Interface mutations in a minibinder against a Helicobacter glycosyltransferase

The site on this Helicobacter glycosyltransferase poses two chemical problems at once. A β-strand presents backbone groups that need hydrogen-bond partners, while aromatic and aliphatic side chains on that strand and the neighbouring helices need shelter from water. The binder is a 72-residue protein rich in β-structure. All structures and effects described here are computational predictions, without experimental confirmation.

Target sequence: MQLPLISVITVVYNDITHIVETLDSVTAQDYPQIEYIIIDGASNDGTREKIMEYIVSNAVVDSRENTESQSRIYLTATHREKNFTFKFLSEADSGIYDAMNKGIDLATGEWCNFMNCGDRFYSSNTILELFTRFFVMCGGGGSSS

Starting binder: MPRRVRVEVELESETLSVRFVVDEDGEVLYPEDVESDPEDEPVYVFFRRVGDRWEPYIFYGDEVVKVEVEVE

A model of the two together, with the target as the first chain:
């Protein structure tokens, strides 16, 4: 059985106290193919720096693109131990839906999910259990409702 | 300006009320809130890519349903 690529999107702005909890819940997933997209609204409370430190501690940086003023930072990385990629974009936005749209524009997965800052998945096997059950029931279709 | 649409989702175990945010084209793009109060199970909303659109699915307990959101 081949499980699809899932893009998980986290949007955040100035939330240093909750960001690591959200990052941990997504990074801990045992689902076999995750593209983790993190959209930061040009935070200035340490959130931007904390996310970059988090990614570098878990992954090998594949590319980094910054404007000279660092008004925009785009960083991609591959997790050292699992089939899990990070895509981090930090730049000013005009609100949460603008940030979510940026996440959608970066998403390449067959599926996506918004796991915004302050939220978390229930357990490290949440996504795997959901999609294993889904495929067993209908081979990628929905259940009867 | 995004619009909000409330959808009643009937599952075998209960009915959920879910709010989505819809863009100017009337396509469903984002979940906003689940207004029902399921006691023991988290509710997850995943979107499946179909062409250039995203179709919402609700995962609750061992149930999964595709959500139909009326646009325009």
């Amino acid at each position: 059985m081949q499980l699809p690529l899932i893009s998980v999107i986290t949007v955040v702005y100035n939330d240093i106290t909750h960001i690591v909890e959200t990052l941990d819940s997504v990074t801990a997933q045992d689902y076999p193919q995750i593209e983790y997209i993190i959209i930061d609204g040009a935070s200035n409370d340490g959130t931007r720096e904390k996310i970059m430190e988090y990614i570098v501690s878990n992954a090998v940086v594949d590319s980094r693109e910054n404007t000279e003023s660092q008004s925009r930072i785009y960083l991609t990385a591959t997790h050292r131990e699992k089939n899990f990629t990070f895509k981090f974009l930090s730049e000013a936005d005009s609100g949460i839906y603008d940030a979510m749209n940026k996440g959608i524009d970066l998403a390449t997965g067959e599926w996506c999910n918004f796991m915004n800052c302050g939220d978390r998945f229930y357990s490290s096997n949440t996504i795997l259990e959901l999609f294993t059950r889904f495929f067993v029931m209908c081979g990628g279709g929905g259940s009867s409702s | 300006m995004p619009r909000r649409v409330r959808v009643e989702v009937e599952l075998e175990s209960e009915t959920l009320s879910v709010r989505f945010v819809v863009d100017e084209d009337g396509e469903v793009l984002y979940p906003e809130d689940v207004e029902s109060d399921p006691e023991d199970e988290p509710v997850y909303v995943f979107f499946r890519r179909v062409g250039d659109r995203w179709e919402p699915y609700i995962f609750y307990g061992d149930e999964v349903v595709k959500v139909e959101v009326e646009v325009e």

At the start, the binder's fourth strand pairs with the target, Phe47 and Arg49 forming backbone hydrogen bonds to target Cys112 and Glu110. Binder Tyr30 lies against the target helix bearing Tyr97, while binder Phe46 and Phe59 meet the hydrophobic patch around target Trp111, Leu130 and Phe131. Each candidate derives from the parent, the best design so far, and only improvements are carried forward.

(1) With F46H and V65K, the binder's predicted hold on the target loosens. Histidine at position 46 still meets target Trp111, Asn113 and Phe131 but loses Ile6 and Leu130. Position 65 makes no lasting contact in either form, so the likelier cause is a smaller, more polar ring in hydrophobic surroundings.

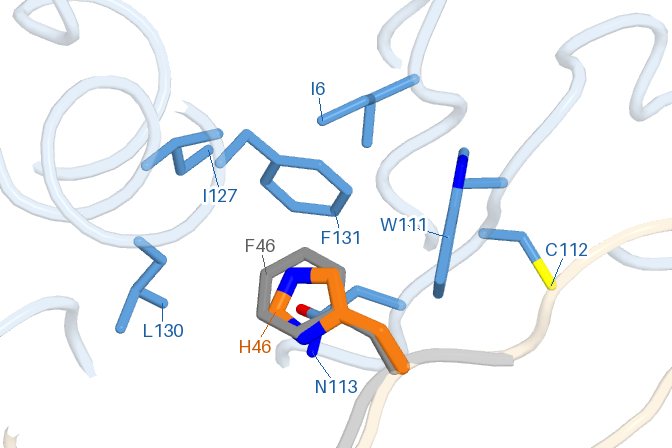
F46H near target Ile6, Trp111, Leu130 and Phe131, with the old side chain gray, the new one orange and target residues blue. Only one of the repeated predictions is pictured each time, with dashes for its possible hydrogen bonds; the text counts only contacts that most of the models share.

(2) Given P38S and V64F, computed binding rises, and this candidate becomes the parent. On the sixth strand, Val64 touches only target Phe134, whereas phenylalanine also reaches Met137 and Cys138. Loop position 38 stays off the interface, so wider coverage of this nonpolar target surface plausibly accounts for the gain.

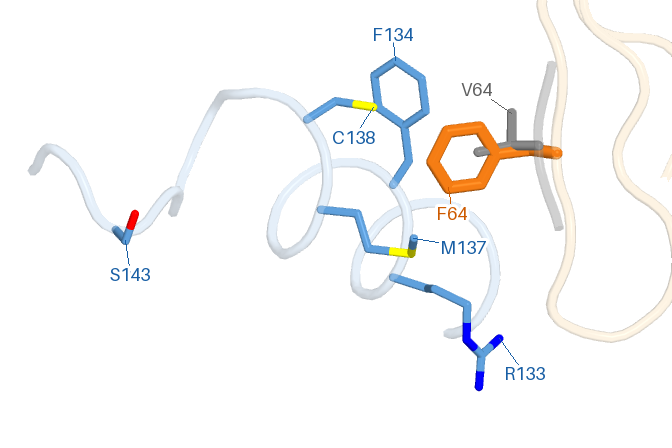
V64F beside target Phe134, Met137 and Cys138.

(3) The P2L, S36V, F59N candidate is predicted to bind less tightly than the parent. Phe59, on the fifth strand, contacts target Trp111, Leu130, Phe131 and Phe134; asparagine retains only Leu130. Positions 2 and 36 lie outside the interface. Reduced burial may contribute, but binder Tyr30 also loses target Met100 and Phe114, and no single mutation can be blamed.

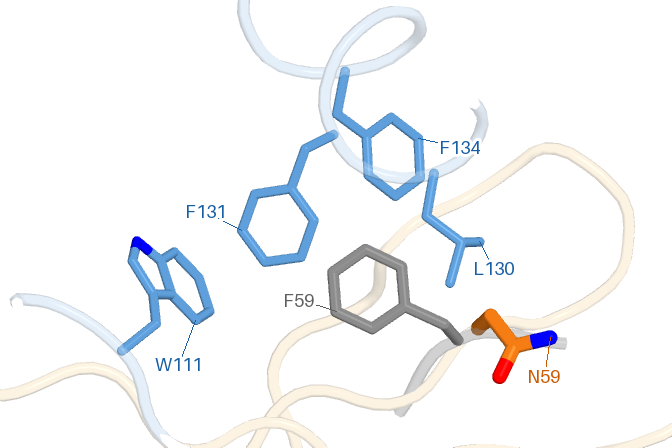
F59N with target Trp111, Leu130, Phe131 and Phe134.

(4) The affinity of the L29A, Y30A, F64V candidate is estimated to be lower than the parent's. Tyr30, on the third strand, rests against target Tyr97, Met100 and Phe114 and hydrogen-bonds to Asn101; alanine keeps only Met100. Val64 gives up target Met137 and Cys138, while position 29 is marginal in both forms. Either missing ring could explain the decline.

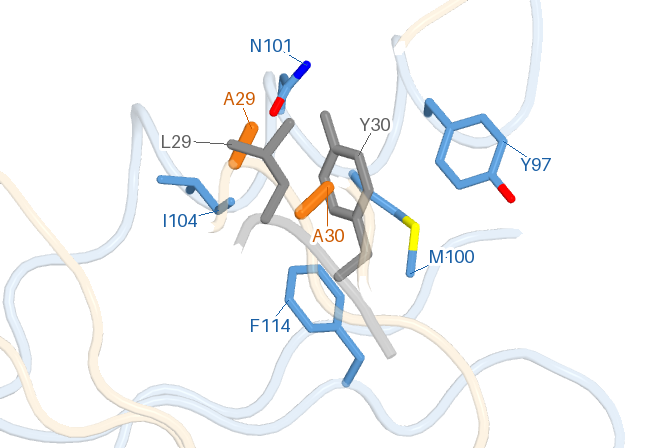
Y30A and L29A near target Tyr97, Met100, Asn101 and Phe114.

(5) Taken together, E14A and F59N appear neutral for predicted binding, and the parent stands. Loop position 14 makes no lasting contact. Asn59 again keeps only target Leu130, but binder Phe64 now extends to target Trp111 and Phe131, suggesting that one ring can cover for the other.

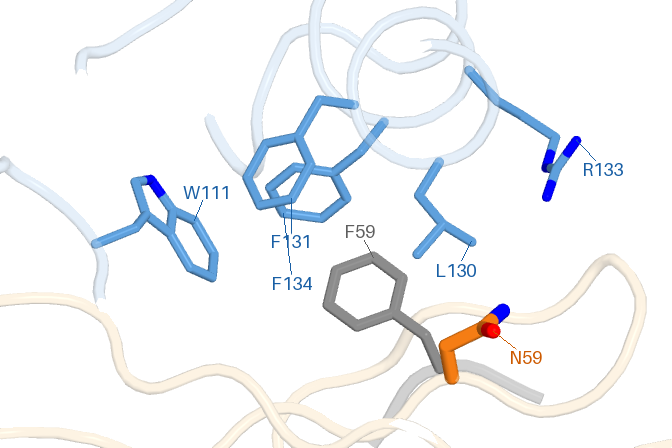
F59N among target Trp111, Leu130, Phe131, Arg133 and Phe134.

(6) With Y30D and Y57F, the modelled interaction loses much of the parent's strength. Phe57 preserves the tyrosine's contacts with target Trp111 and Phe134, whereas Asp30 has no persistent partner. The probable cause is a short, charged side chain facing a largely nonpolar surface that the ring had covered.

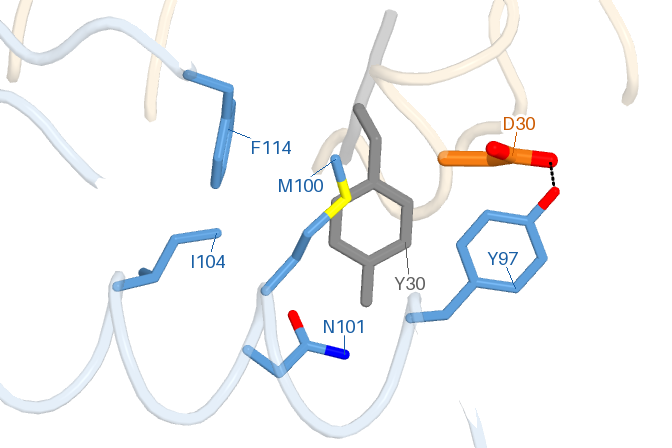
Y30D with target Tyr97, Met100, Asn101 and Phe114.

(7) With P31Y and F46Y, the predicted hold weakens. Tyr31 loses the proline's contact with target Phe114, and Tyr46 loses target Ile6. The backbone hydrogen bond from binder Val45 to target Asn113 also disappears. The added hydroxyl at position 46 may fit poorly, although its effect cannot be separated from that of replacing the proline.

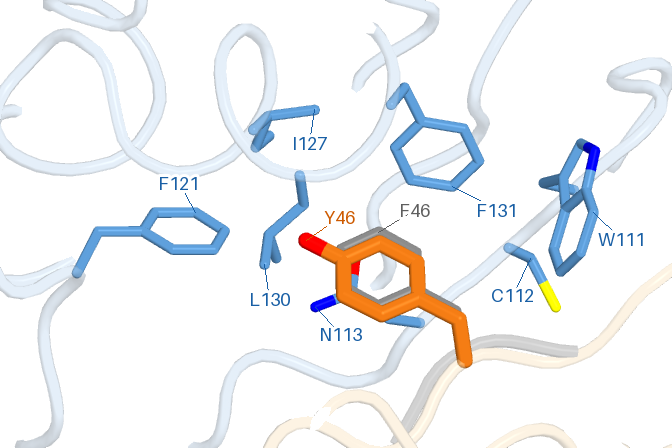
F46Y amid target Trp111, Asn113, Leu130 and Phe131.

(8) Given Y30L and W54Y, computed binding drops steeply. Leu30 still touches target Tyr97 and Met100 but loses Phe114 and cannot hydrogen-bond to Asn101 through its side chain. On the fifth strand, Tyr54 trades target Trp111 for Ile104, and binder Phe59 loses target Trp111 and Phe131. Disturbing both hydrophobic regions at once may explain the size of the loss.

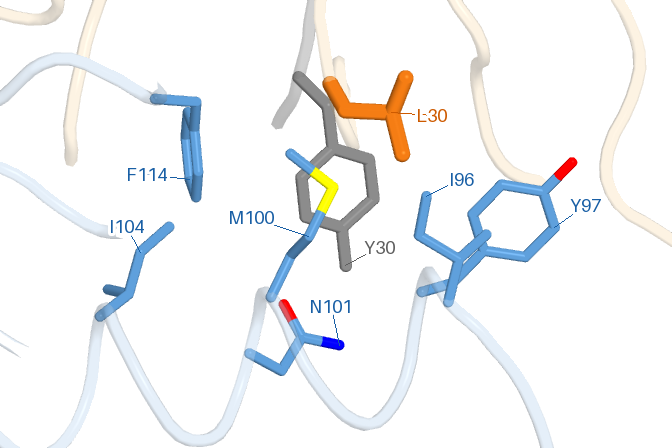
Y30L beside target Tyr97, Met100, Asn101 and Phe114.

(9) The E14A, I58V, F59N candidate is predicted to form a tighter complex and becomes the parent. Asn59 retains only target Leu130, while binder Phe64 gains target Trp111 and binder Arg48 gains target Phe135. Only I58V distinguishes this sequence from candidate 5, so it appears helpful in this background. Position 58 has no lasting target contact, however, and the contacts offer no direct explanation.

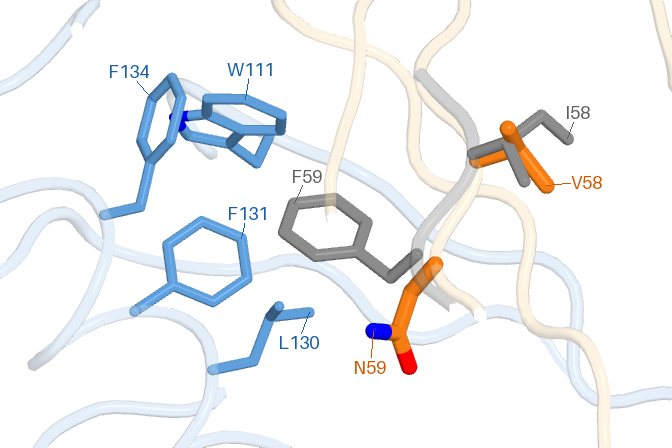
F59N and I58V with target Trp111, Leu130, Phe131 and Phe134.

(10) The estimated affinity of the Y30E, Y44K, F46S candidate is far below the parent's. Glu30 keeps only target Met100. On the fourth strand, Tyr44 contacts target Met115, Phe121 and Thr126 and hydrogen-bonds to the Tyr122 backbone, whereas lysine merely grazes Thr126. Ser46 hydrogen-bonds to target Asn113 but leaves Leu130 and Phe131. The new bond presumably cannot repay the burial lost with three aromatic rings.

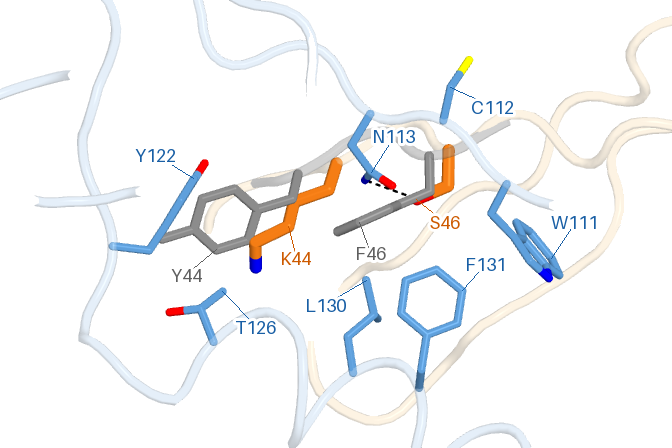
F46S and Y44K near target Trp111, Asn113, Tyr122 and Thr126.

(11) Y30L with R49Q amounts to a predicted loss for binding. Leu30 retains target Tyr97, Met100 and Phe114 but loses Ile104 and the hydrogen bonds to Asn101 and the Tyr97 backbone. Gln49 preserves strand pairing with target Glu110 but lacks the arginine's bonds to the backbone of target Ala107 and Gly109. Lost polar anchoring at either position may be responsible.

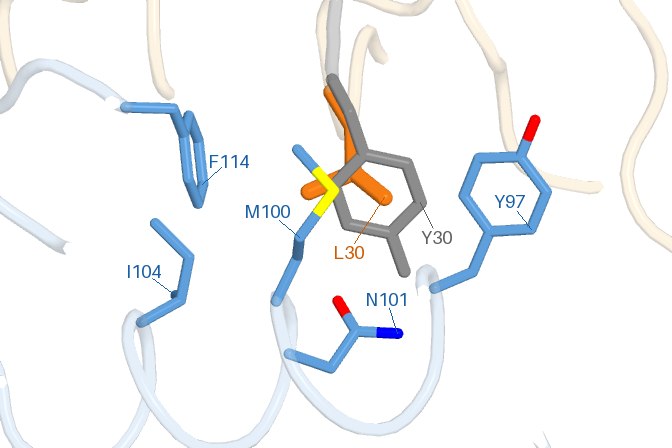
Y30L with target Tyr97, Met100, Asn101, Ile104 and Phe114.

(12) The modelled interaction of the P42A, F47L, F64Y candidate is weaker than the parent's. Loop residue Ala42 loses target Tyr122. Leu47 keeps its backbone bond to target Cys112 but no longer reaches Phe114. Tyr64 retains target Phe134 while losing Trp111, Leu130 and Phe131, perhaps because its hydroxyl is costly to bury. All three mutations could contribute.

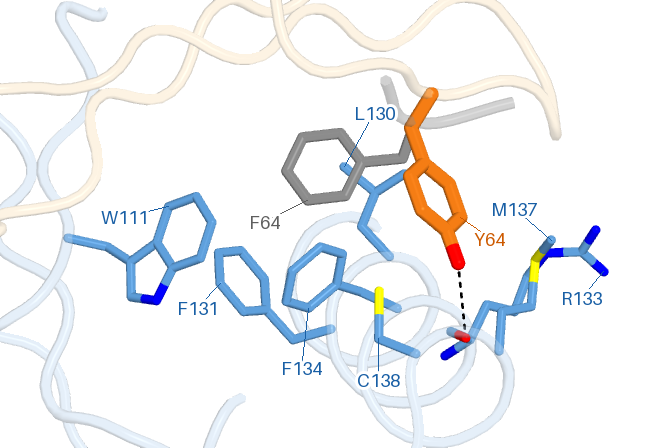
F64Y near target Trp111, Leu130, Phe131 and Phe134.

(13) With N59S and D62W, the predicted hold tightens, and this candidate becomes the parent. Ser59 touches target Leu130, as asparagine does. In the adjoining loop, Trp62 gives up the aspartate's salt bridge to target Arg133 and lies along Glu129, Leu130 and Arg133. Broader helix coverage, removal of a charge or the smaller residue at 59 might each help.

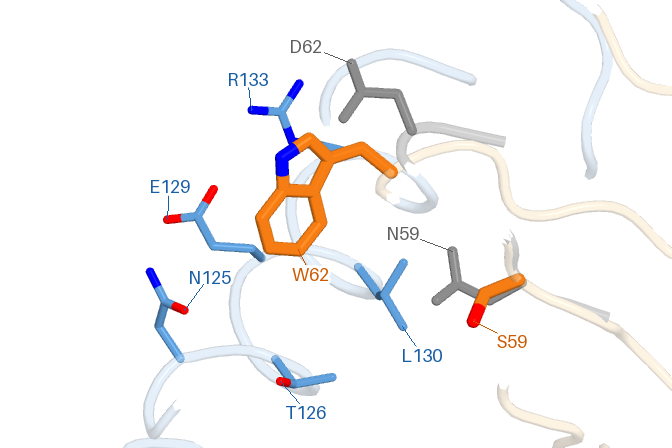
D62W and N59S beside target Glu129, Leu130 and Arg133.

(14) Given F46L and Y57L, computed binding falls sharply. Leu46 keeps target Trp111 and Asn113 but loses Ile6, Leu130 and Phe131, while Leu57 retains target Trp111 and Phe134. Hydrogen bonds from binder Tyr30 and Glu32 to target Asn101 and Tyr97 also vanish. Position 46 seems to need the reach of a phenyl ring, though Y57L may share the blame.

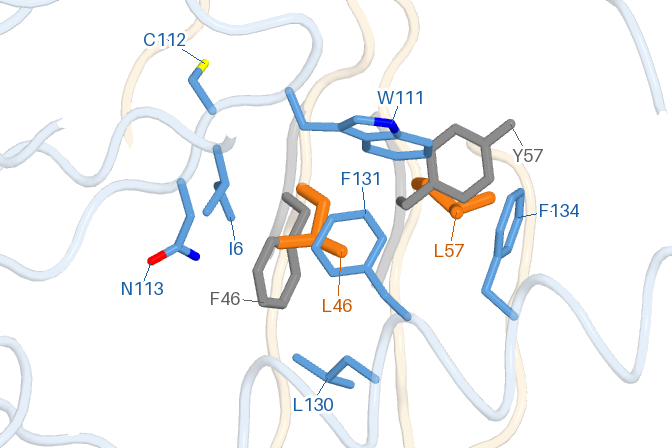
F46L and Y57L among target Ile6, Trp111, Leu130, Phe131 and Phe134.

(15) The V21T, F64V candidate is predicted to bind far less tightly than the parent. On the second strand, Thr21 loses the valine's contact with target Tyr97. Val64 loses target Trp111, Leu130, Phe131 and Phe134. With serine at binder position 59, there is presumably no neighbouring ring to compensate, although V21T may also matter.

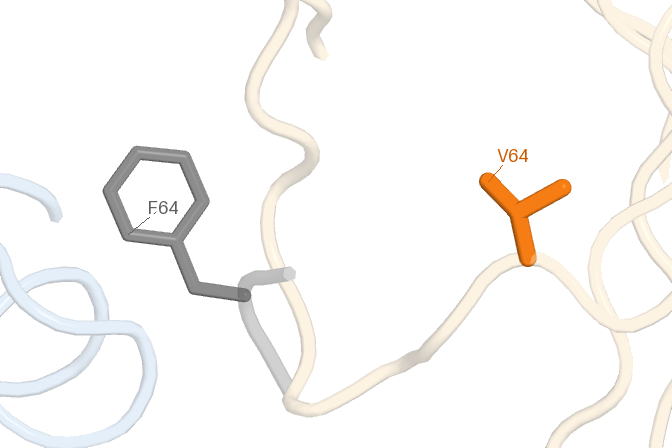
F64V with the parent binder superposed on the new pose and no target residue near enough to draw.

(16) With W62G and E72R, the modelled interaction keeps about the strength of the parent, which is retained. Gly62 only brushes target Leu130 and Arg133, and terminal position 72 stays off the interface. The tryptophan's contacts therefore seem dispensable, and the gain in candidate 13 may owe more to removing Asp62 or introducing Ser59.

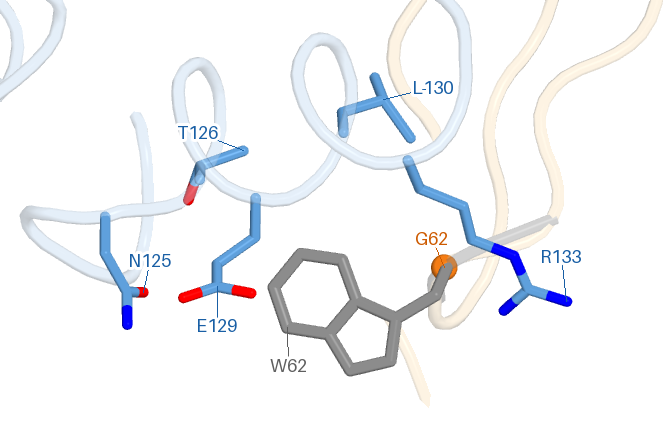
W62G near target Glu129, Leu130 and Arg133.

The best design is candidate 13, which carries E14A, P38S, I58V, F59S, D62W and V64F relative to the start. Its predicted binding is far better than the starting binder's, and its interface is modelled with confidence.

Final binder: MPRRVRVEVELESATLSVRFVVDEDGEVLYPEDVESDSEDEPVYVFFRRVGDRWEPYVSYGWEFVKVEVEVE

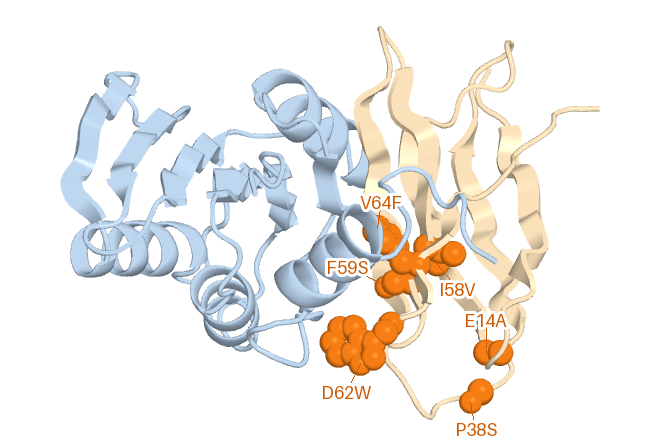
The final complex, with the target pale blue, the binder pale orange and side chains that differ from the start as orange spheres.

For this target, the predictions favor a paired β-strand surrounded by aromatic side chains, although most evidence comes from combined mutations. On that binder strand, they favor Phe46 against target Trp111, Leu130 and Phe131, flanked by Tyr44 and Phe47, with Arg49 bonding to the target backbone. Binder position 30 is best served by tyrosine, which both covers nonpolar surface and hydrogen-bonds to target Asn101; binder Val21 and Pro31 add hydrophobic contact nearby. Phenylalanine is preferred at binder position 64, alongside Trp54 and Tyr57. With Phe64 present, position 59 can be small and polar in some backgrounds, and position 62 need not be large. The changes to avoid, on these predictions, are charged or aliphatic replacements for Tyr30, smaller or more polar residues at 46 and 64, and the loss of several interface rings at once.